# Sequence replacements in a minibinder against ribosome hibernation promoting factor

The target is ribosome hibernation promoting factor from Planctomycetota.

Target sequence: MQVIVSARHGQLSAATQERVTEKVEKLRRFFDRITRIEVTVNLENREAPNVEVCVSAEHTSDFVASDTGELSAALDSVIHKLEQQLRKHKEKIQDGHRKPGRKQLEPPSVGDTGDDGEAEQ

Starting binder sequence: SLLERADVDRELRIEPNRMSLRYDFRIDGRPFRLEILFEQDPQGRISRRVVFTFGPGFSEAERRQLRRESERIVRENLRLFRELVRRQ

Backbone model:
Amino acid sequence: MQVIVSARHGQLSAATQERVTEKVEKLRRFFDRITRIEVTVNLENREAPNVEVCVSAEHTSDFVASDTGELSAALDSVIHKLEQQLRKHKEKIQDGHRKPGRKQLEPPSVGDTGDDGEAEQ
Amino acid sequence: SLLERADVDRELRIEPNRMSLRYDFRIDGRPFRLEILFEQDPQGRISRRVVFTFGPGFSEAERRQLRRESERIVRENLRLFRELVRRQ
Repeated sequence: MQVIVSARHGQLSAATQERVTEKVEKLRRFFDRITRIEVTVNLENREAPNVEVCVSAEHTSDFVASDTGELSAALDSVIHKLEQQLRKHKEKIQDGHRKPGRKQLEPPSVGDTGDDGEAEQ
Repeated sequence: SLLERADVDRELRIEPNRMSLRYDFRIDGRPFRLEILFEQDPQGRISRRVVFTFGPGFSEAERRQLRRESERIVRENLRLFRELVRRQ
């Protein structure tokens, strides 16, 4: 598994870097096929950094979430959003290959979002 | 300190037994890149590789100072790498 952490317009302290790495590595516990986690922290607005995390896994599209705010809180929010996406994906795999009634082609219906549900990207 | 005043973008890549960093500094608009690679062999020995790339406009005194300041960054990241490999 590869972890990439990019900081733009500033630096993360060593302690902050360790916390970021530790928190995102825990995502592997929710989905063991993860091959890459990419974190981008934009420090242009130091009062409210933007945090984006992209998770890549075998045989699936990437999972992406972002948030803005105090760094620790923004990171926790993004991780929570990704955990919901990973759980929803894992449930689809475990339900087997069922044919849903209709392919979901219509724009902004309730979509594939279920009870766990964040919208797909 | 020249690096403390610089604008900076940094990329950290972590892989099994390998960690790399790329710092893109701008010091009064002048680019300076620091690249660092740490690797661990099967016997637990750590190697390091450090590359400095100076854009135009740095004096020899500035280049020496940037190398000195960069050594602190290298040491801090080596501690991070040692911790990461211990947890693996």

All structures and outcomes here come from computation, and none has been measured in an experiment.

## Trial 1: D9G

Problem: The starting binder is the first parent sequence. What happens when Asp9, in its first strand, becomes glycine?

Solution: Predicted binding is far weaker. Asp9 rests against target Arg8 and hydrogen-bonds to the backbone of target His9, whereas the variant cannot be placed reliably. Glycine probably both sacrifices contact and loosens the strand.

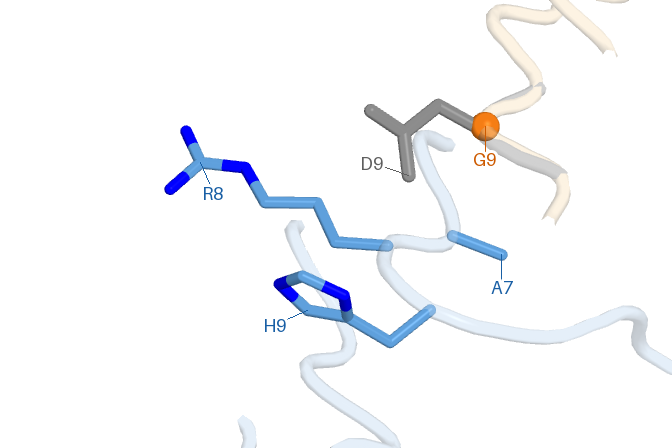
D9G is overlaid on the parent pose, with the old residue in gray, the new in orange, and target Ala7, Arg8 and His9 in blue. Here and below, any dashes link polar atoms that lie close in one sampled model; the text counts only contacts that most of the models share.

## Trial 2: V8Y+R13F+L80H

Problem: How does the binder fare with rings at strand positions 8 and 13 and helix position 80?

Solution: It is far inferior by the score. In the parent sequence, Val8 pairs with the backbone of target His9 and Gly10, Arg13 meets target Ile4, and Leu80 meets target Glu18. No dependable complex emerges, and the replacements cannot be judged separately.

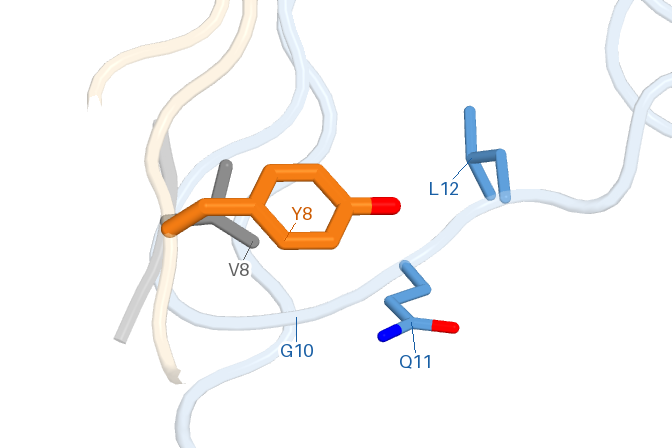
V8Y is shown beside target Gly10, Gln11 and Leu12.

## Trial 3: E11H

Problem: What follows from replacing Glu11, in the binder's first strand, with histidine?

Solution: The replacement is predicted to be very harmful. Both side chains lie against target Ile4, and binder Arg10 and Ile14 even gain packing with target Gln17 and Val3, respectively. The contacts do not explain the loss.

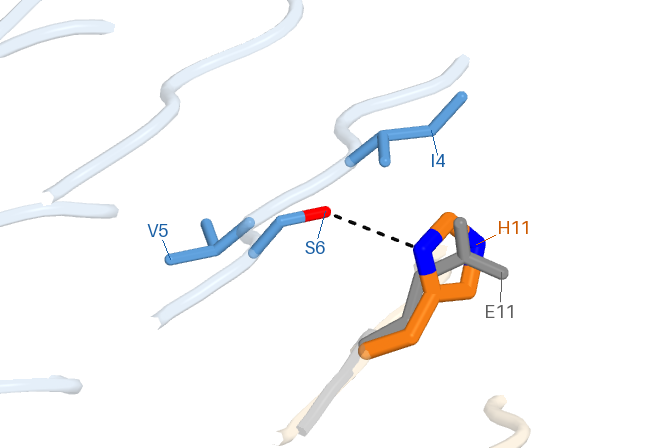
E11H appears with target Ile4, Val5 and Ser6.

## Trial 4: D9K+E15L+L80R

Problem: Two acids leave the binder's first strand, and its helix gains an arginine. What is the effect?

Solution: Predicted binding is much weaker. Binder Asp9 and Glu15 ordinarily hydrogen-bond to target His9 and Gln2, respectively. Arg80 might seem suited to target Glu18, but the variant has no trustworthy placement in which to check this or assign blame.

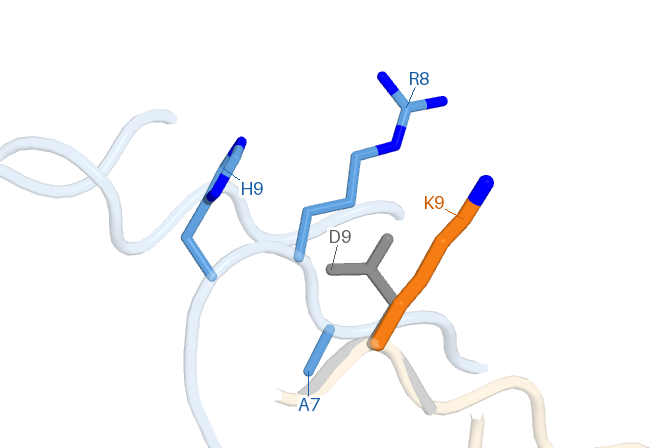
D9K is superimposed on the parent pose near target Ala7, Arg8 and His9.

## Trial 5: R10P+L12F+L80R

Problem: What if the same helix arginine accompanies proline and phenylalanine in the binder's first strand?

Solution: By the score, this variant is greatly inferior. Binder Arg10 and Leu12 pair with the backbones of target Ala7 and Val5, and both reach target Gln17. After the change, the binder's position is uncertain. Proline may interrupt the pairing, though this trial does not isolate it.

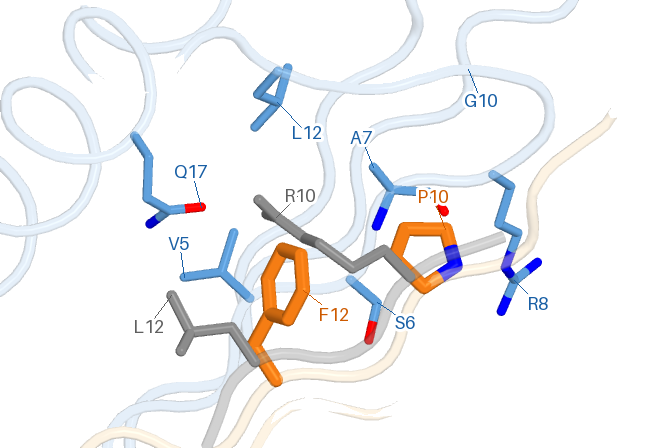
R10P and L12F are laid onto the parent pose near target Val5, Ala7 and Gln17.

## Trial 6: R10P

Problem: What does proline at binder position 10 do alone?

Solution: It is predicted to be severely harmful, again leaving no reliable complex. Proline lacks the amide hydrogen used in strand pairing, so it probably disrupts the backbone link to target Ala7. It also cannot reproduce arginine's hydrogen bond to target Gln17.

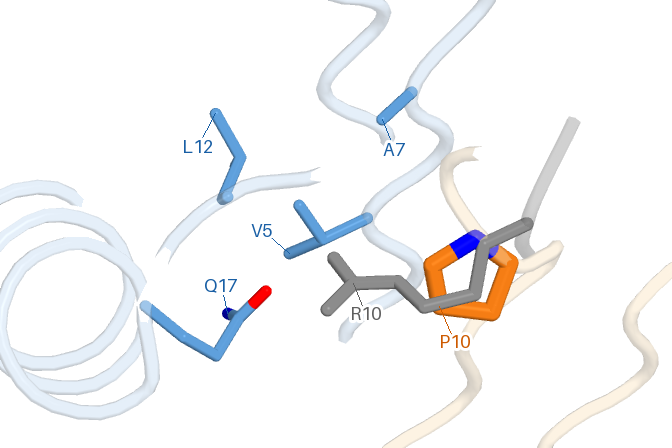
R10P is overlaid on the parent pose beside target Val5, Ala7, Leu12 and Gln17.

## Trial 7: D9W+R13Q+P16L

Problem: How do two replacements in the binder's first strand combine with one in the following loop?

Solution: The combination is far inferior by the score, and its placement is unresolved. In the parent sequence, Asp9 bonds to target His9, Arg13 lies against target Ile4, and Pro16 only grazes target Met1. Losing Asp9 is a plausible cause, given trial 1, but the others may contribute.

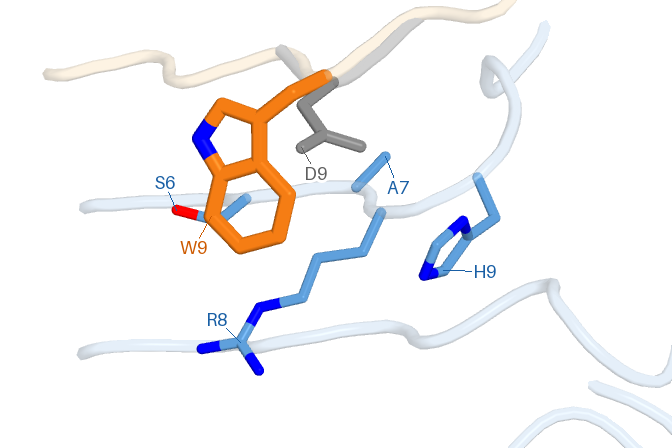
D9W is set onto the parent pose with target Ser6, Ala7, Arg8 and His9.

## Trial 8: L80F

Problem: What happens when Leu80 in the binder's helix becomes phenylalanine?

Solution: Predicted binding is stronger. Leucine contacts target Glu18, while phenylalanine spans both Gln17 and Glu18. The broad ring probably covers more of the nonpolar stems of these polar side chains on the target's helix. L80F joins the parent sequence.

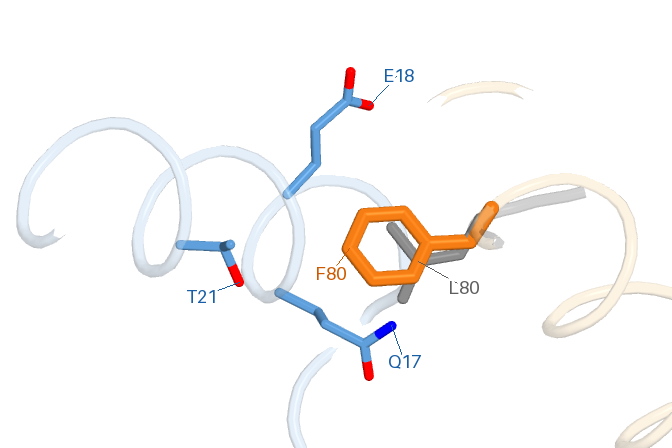
L80F is shown with target Gln17, Glu18 and Thr21.

## Trial 9: V8T+E11R+I14L

Problem: How does the binder's first strand respond to threonine, arginine and leucine together?

Solution: The set is predicted to be very harmful. The binder shifts, although positions 8 and 14 keep their backbone pairing. Thr8 loses packing against target Gly10, and Leu14 leans on target Val3 instead of Thr21. Binder Arg11 forms a salt bridge with target Glu38 but approaches the like charge of target Arg36. Repulsion or altered packing could be responsible.

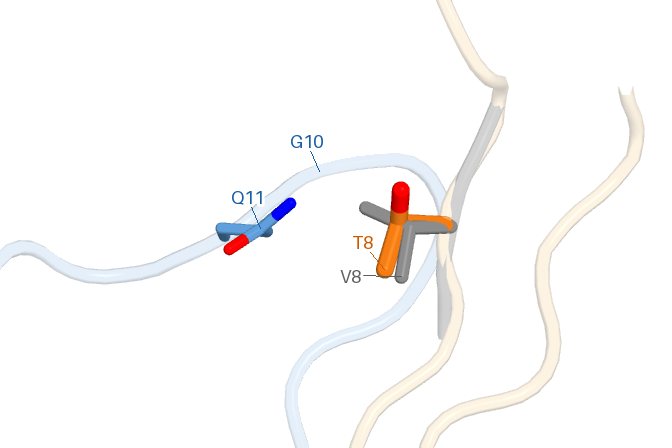
V8T appears near target Gly10 and Gln11, with the old binder laid onto the new pose.

## Trial 10: R10W+L12I+R22N

Problem: What comes of tryptophan and isoleucine in the binder's first strand, plus asparagine in its second?

Solution: Predicted binding is far weaker. Trp10 touches target Val5, Ala7, Leu12 and Gln17 but lacks arginine's hydrogen bond to Gln17. Binder Ile12 loses packing with target Val5, and position 22 stays off the interface. Elsewhere, binder Val8 loses its backbone bond to target His9, Phe80 its contact with target Gln17, and Arg87 its salt bridge to target Glu18. The bulky ring may disturb its neighbors, but it is not tested alone.

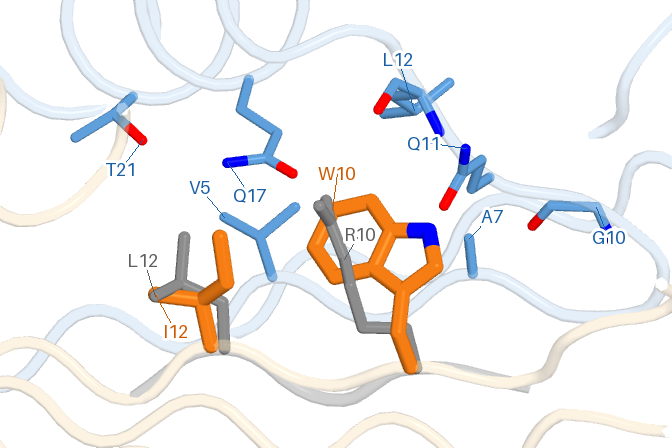
R10W and L12I are shown among target Val5, Ala7, Leu12, Gln17 and Thr21.

## Trial 11: S59T

Problem: What is the effect of threonine in place of the binder's loop residue Ser59?

Solution: It is predicted to be harmless, scoring about the same. Neither residue makes lasting contact with the target, which likely explains the indifference. The parent sequence keeps serine.

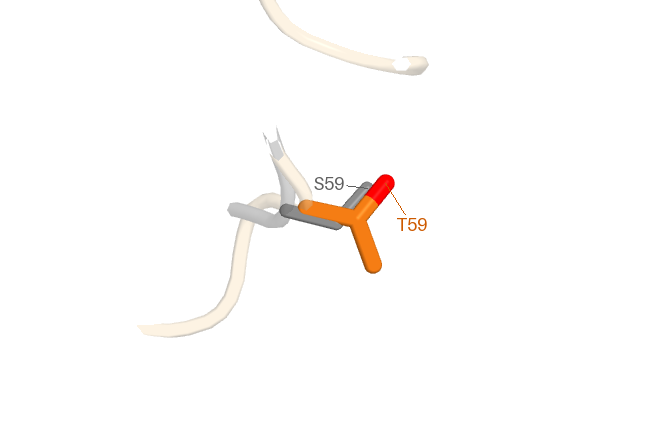
S59T is shown with no target residue near enough to draw.

## Trial 12: E11V+N17G+F58L

Problem: How does valine at binder strand position 11 fare alongside two loop replacements?

Solution: The variant is superior by the score. Glu11 lies against target Ile4, whereas Val11 only brushes target Ile4, Val5 and Ser6. Neither loop position engages the target steadily, so contacts do not explain the gain. Valine's preference for strands or glycine's ease in turns might help the fold, but none of the three is isolated. All enter the parent sequence.

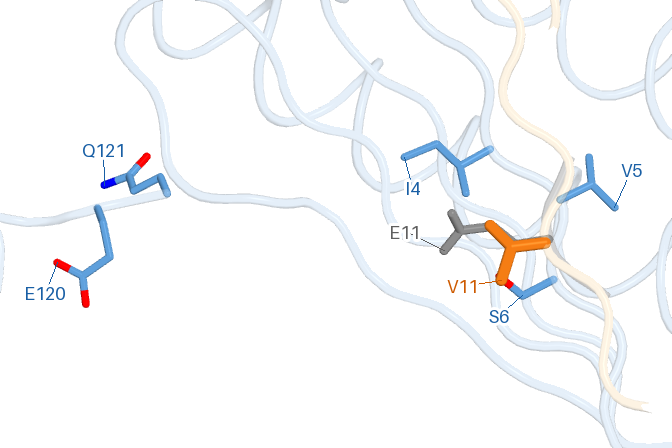
E11V appears with target Ile4, Val5, Ser6, Glu120 and Gln121.

## Trial 13: D9M

Problem: What happens when methionine takes the place of binder Asp9?

Solution: Predicted binding becomes much weaker. Met9 merely skims target Ala7 and Arg8, and the hydrogen bond to the backbone of target His9 disappears. Binder Val8 also loses its pairing with target Gly10, suggesting that aspartate's short, polar side chain secures this end of the strand.

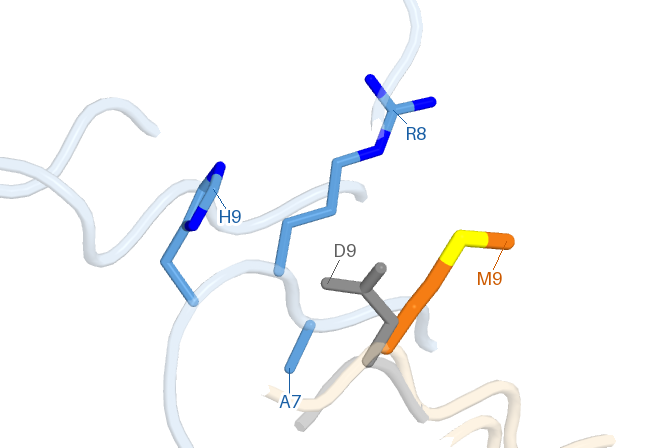
D9M is shown beside target Ala7, Arg8 and His9.

## Trial 14: I14P

Problem: What does proline do at position 14, near the other end of this binder strand?

Solution: It is predicted to be harmful. Pro14 touches target Val3 but loses isoleucine's backbone bond to it, and binder Glu15 lets go of target Gln2. The strand end probably frays, and a new hydrogen bond from binder Asp7 to target His9 does not appear to compensate.

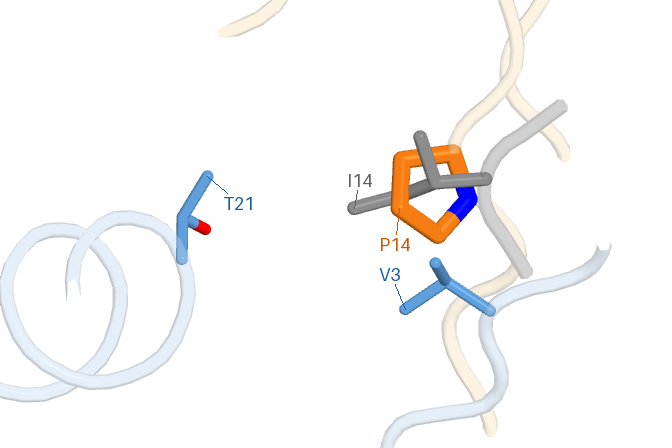
I14P appears with target Val3 and Thr21.

## Trial 15: L12F

Problem: How does the binder fare when only Leu12, in the middle of its first strand, becomes phenylalanine?

Solution: The result is far inferior by the score. Phe12 retains backbone pairing with target Val5 and packing with target Val5 and Gln17, while binder Val11 gains contact with target Ser6. The contacts give no clear reason, though the ring may fit this space less well.

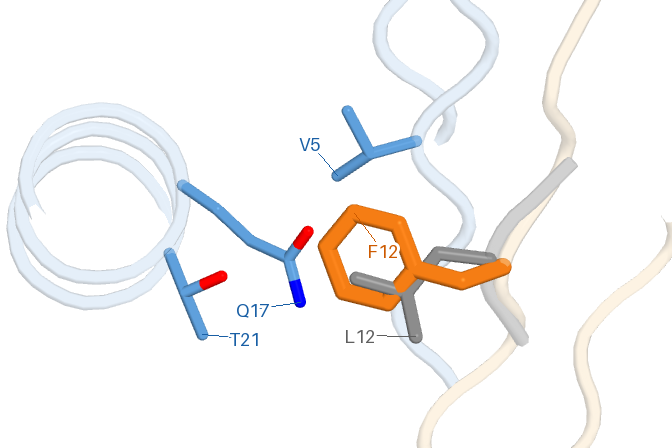
L12F is shown among target Val5, Gln17 and Thr21.

## Trial 16: V11S+F25H+F80H

Problem: Hydrophobic residues in the binder's first strand, second strand and helix turn polar. What follows?

Solution: Together they are predicted to be very harmful. His80 still covers target Gln17 and Glu18 and adds a hydrogen bond to Gln17. Ser11 grazes target Val5 and Ser6, and position 25 has no stable target contact. Other contacts are even gained, so they leave the loss unexplained; a less stable binder fold is one possibility.

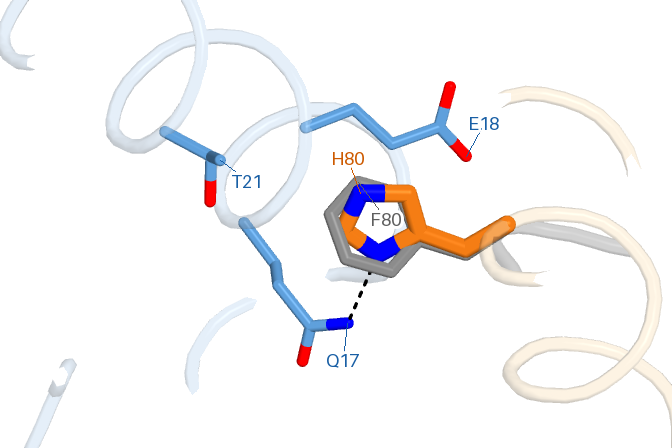
F80H appears near target Gln17, Glu18 and Thr21, with the old binder overlaid on the new pose.

## Trial 17: D9A+L12D+R13E

Problem: What if the binder's first strand loses its acid at position 9 and gains acids at 12 and 13?

Solution: Predicted binding is far weaker, and no convincing complex forms in the model. Glu13 might relieve the repulsion between binder Arg13 and target Arg36. However, Ala9 cannot make aspartate's bond to target His9, and Asp12 puts a charge where leucine meets target Val5. Either could outweigh any benefit.

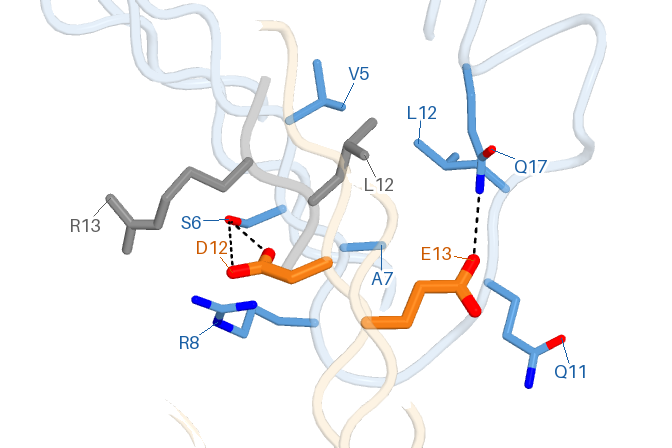
L12D and R13E are shown with target residues including Val5, Ser6, Ala7 and Gln17.

## Trial 18: R10Q

Problem: What results from exchanging binder Arg10 for the shorter, neutral glutamine?

Solution: The replacement is predicted to be helpful. Gln10 keeps the backbone pairing with target Ala7. In place of arginine's bond to target Gln17, it hydrogen-bonds to the backbone of target Leu12 and rests against target Gln11. The binder shifts, bringing its Ile14 against target Thr21. The compact amide seems to suit this target loop, and R10Q joins the parent sequence.

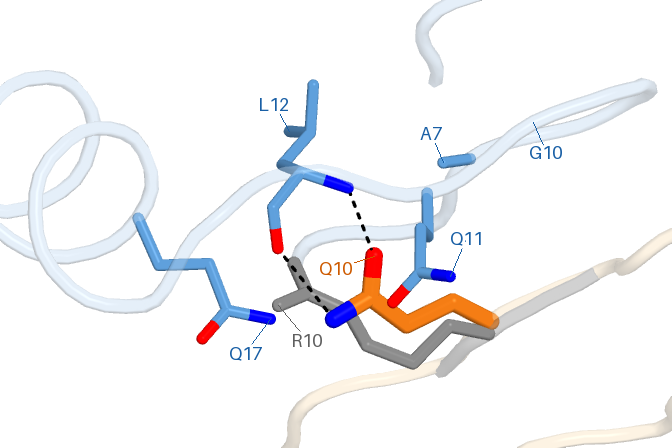
R10Q appears near target Ala7, Gln11, Leu12 and Gln17, with the old binder laid onto the new pose.

## Trial 19: Q10P+V51T+T53N

Problem: How does proline at binder position 10 combine with two replacements in the fourth strand?

Solution: By the score, the variant is greatly inferior, and it cannot be positioned with confidence. In the parent sequence, Val51 has no steady target contact and Thr53 only brushes target Glu120. Losing Gln10's bonds to target Ala7 and Leu12 is the likelier cause, in line with proline's effect in trial 6.

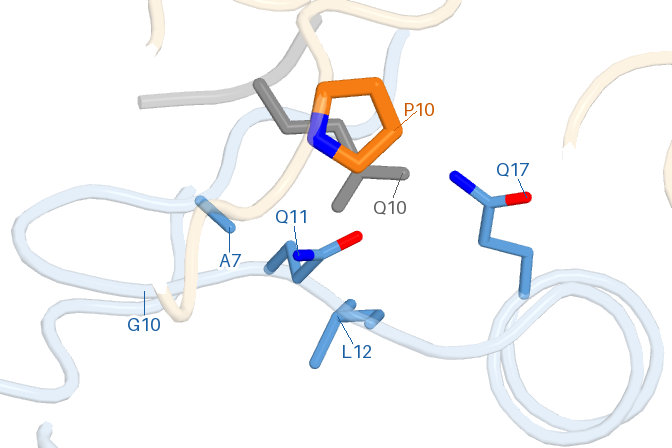
Q10P is superimposed on the parent pose near target Ala7, Gln11, Leu12 and Gln17.

## The final design: R10Q+E11V+N17G+F58L+L80F

The best design is that of trial 18, which also carries the replacements from trials 8 and 12. Its predicted binding is far stronger than that of the starting binder, and its interface is modelled with confidence.

Final binder sequence: SLLERADVDQVLRIEPGRMSLRYDFRIDGRPFRLEILFEQDPQGRISRRVVFTFGPGLSEAERRQLRRESERIVRENLRFFRELVRRQ

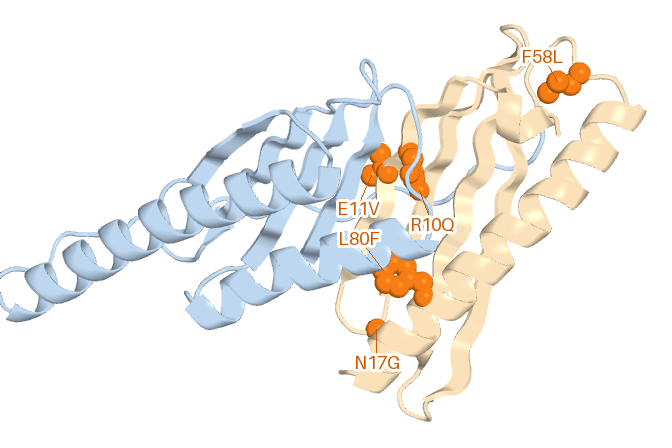
The whole final complex shows the target in pale blue and the binder in pale orange, with side chains that differ from the start as orange spheres.

## What this target wants from a binder

The predictions favor a strand that pairs with the target's N-terminal strand and the loop after it. Binder positions 8, 10, 12 and 14 make backbone bonds to target Gly10, Ala7, Val5 and Val3, respectively. Near the target loop, the preferred binder residues are Asp9 and Gln10, whose polar side chains bond to the target's backbone. Aliphatic Val8, Leu12 and Ile14 supply the binder's packing, and its Glu15 holds target Gln2.

On the binder's helix, phenylalanine is favored over leucine at position 80, where it covers target Gln17 and Glu18. Binder Arg87 forms salt bridges with target Glu18 and Glu22, although no trial tests it.

The predictions argue against proline in the pairing strand, especially at binder position 10, and against losing Asp9, placing histidine at 11 or enlarging Leu12 to phenylalanine. Added contacts alone are a poor guide, since several variants gain them while predicted binding weakens.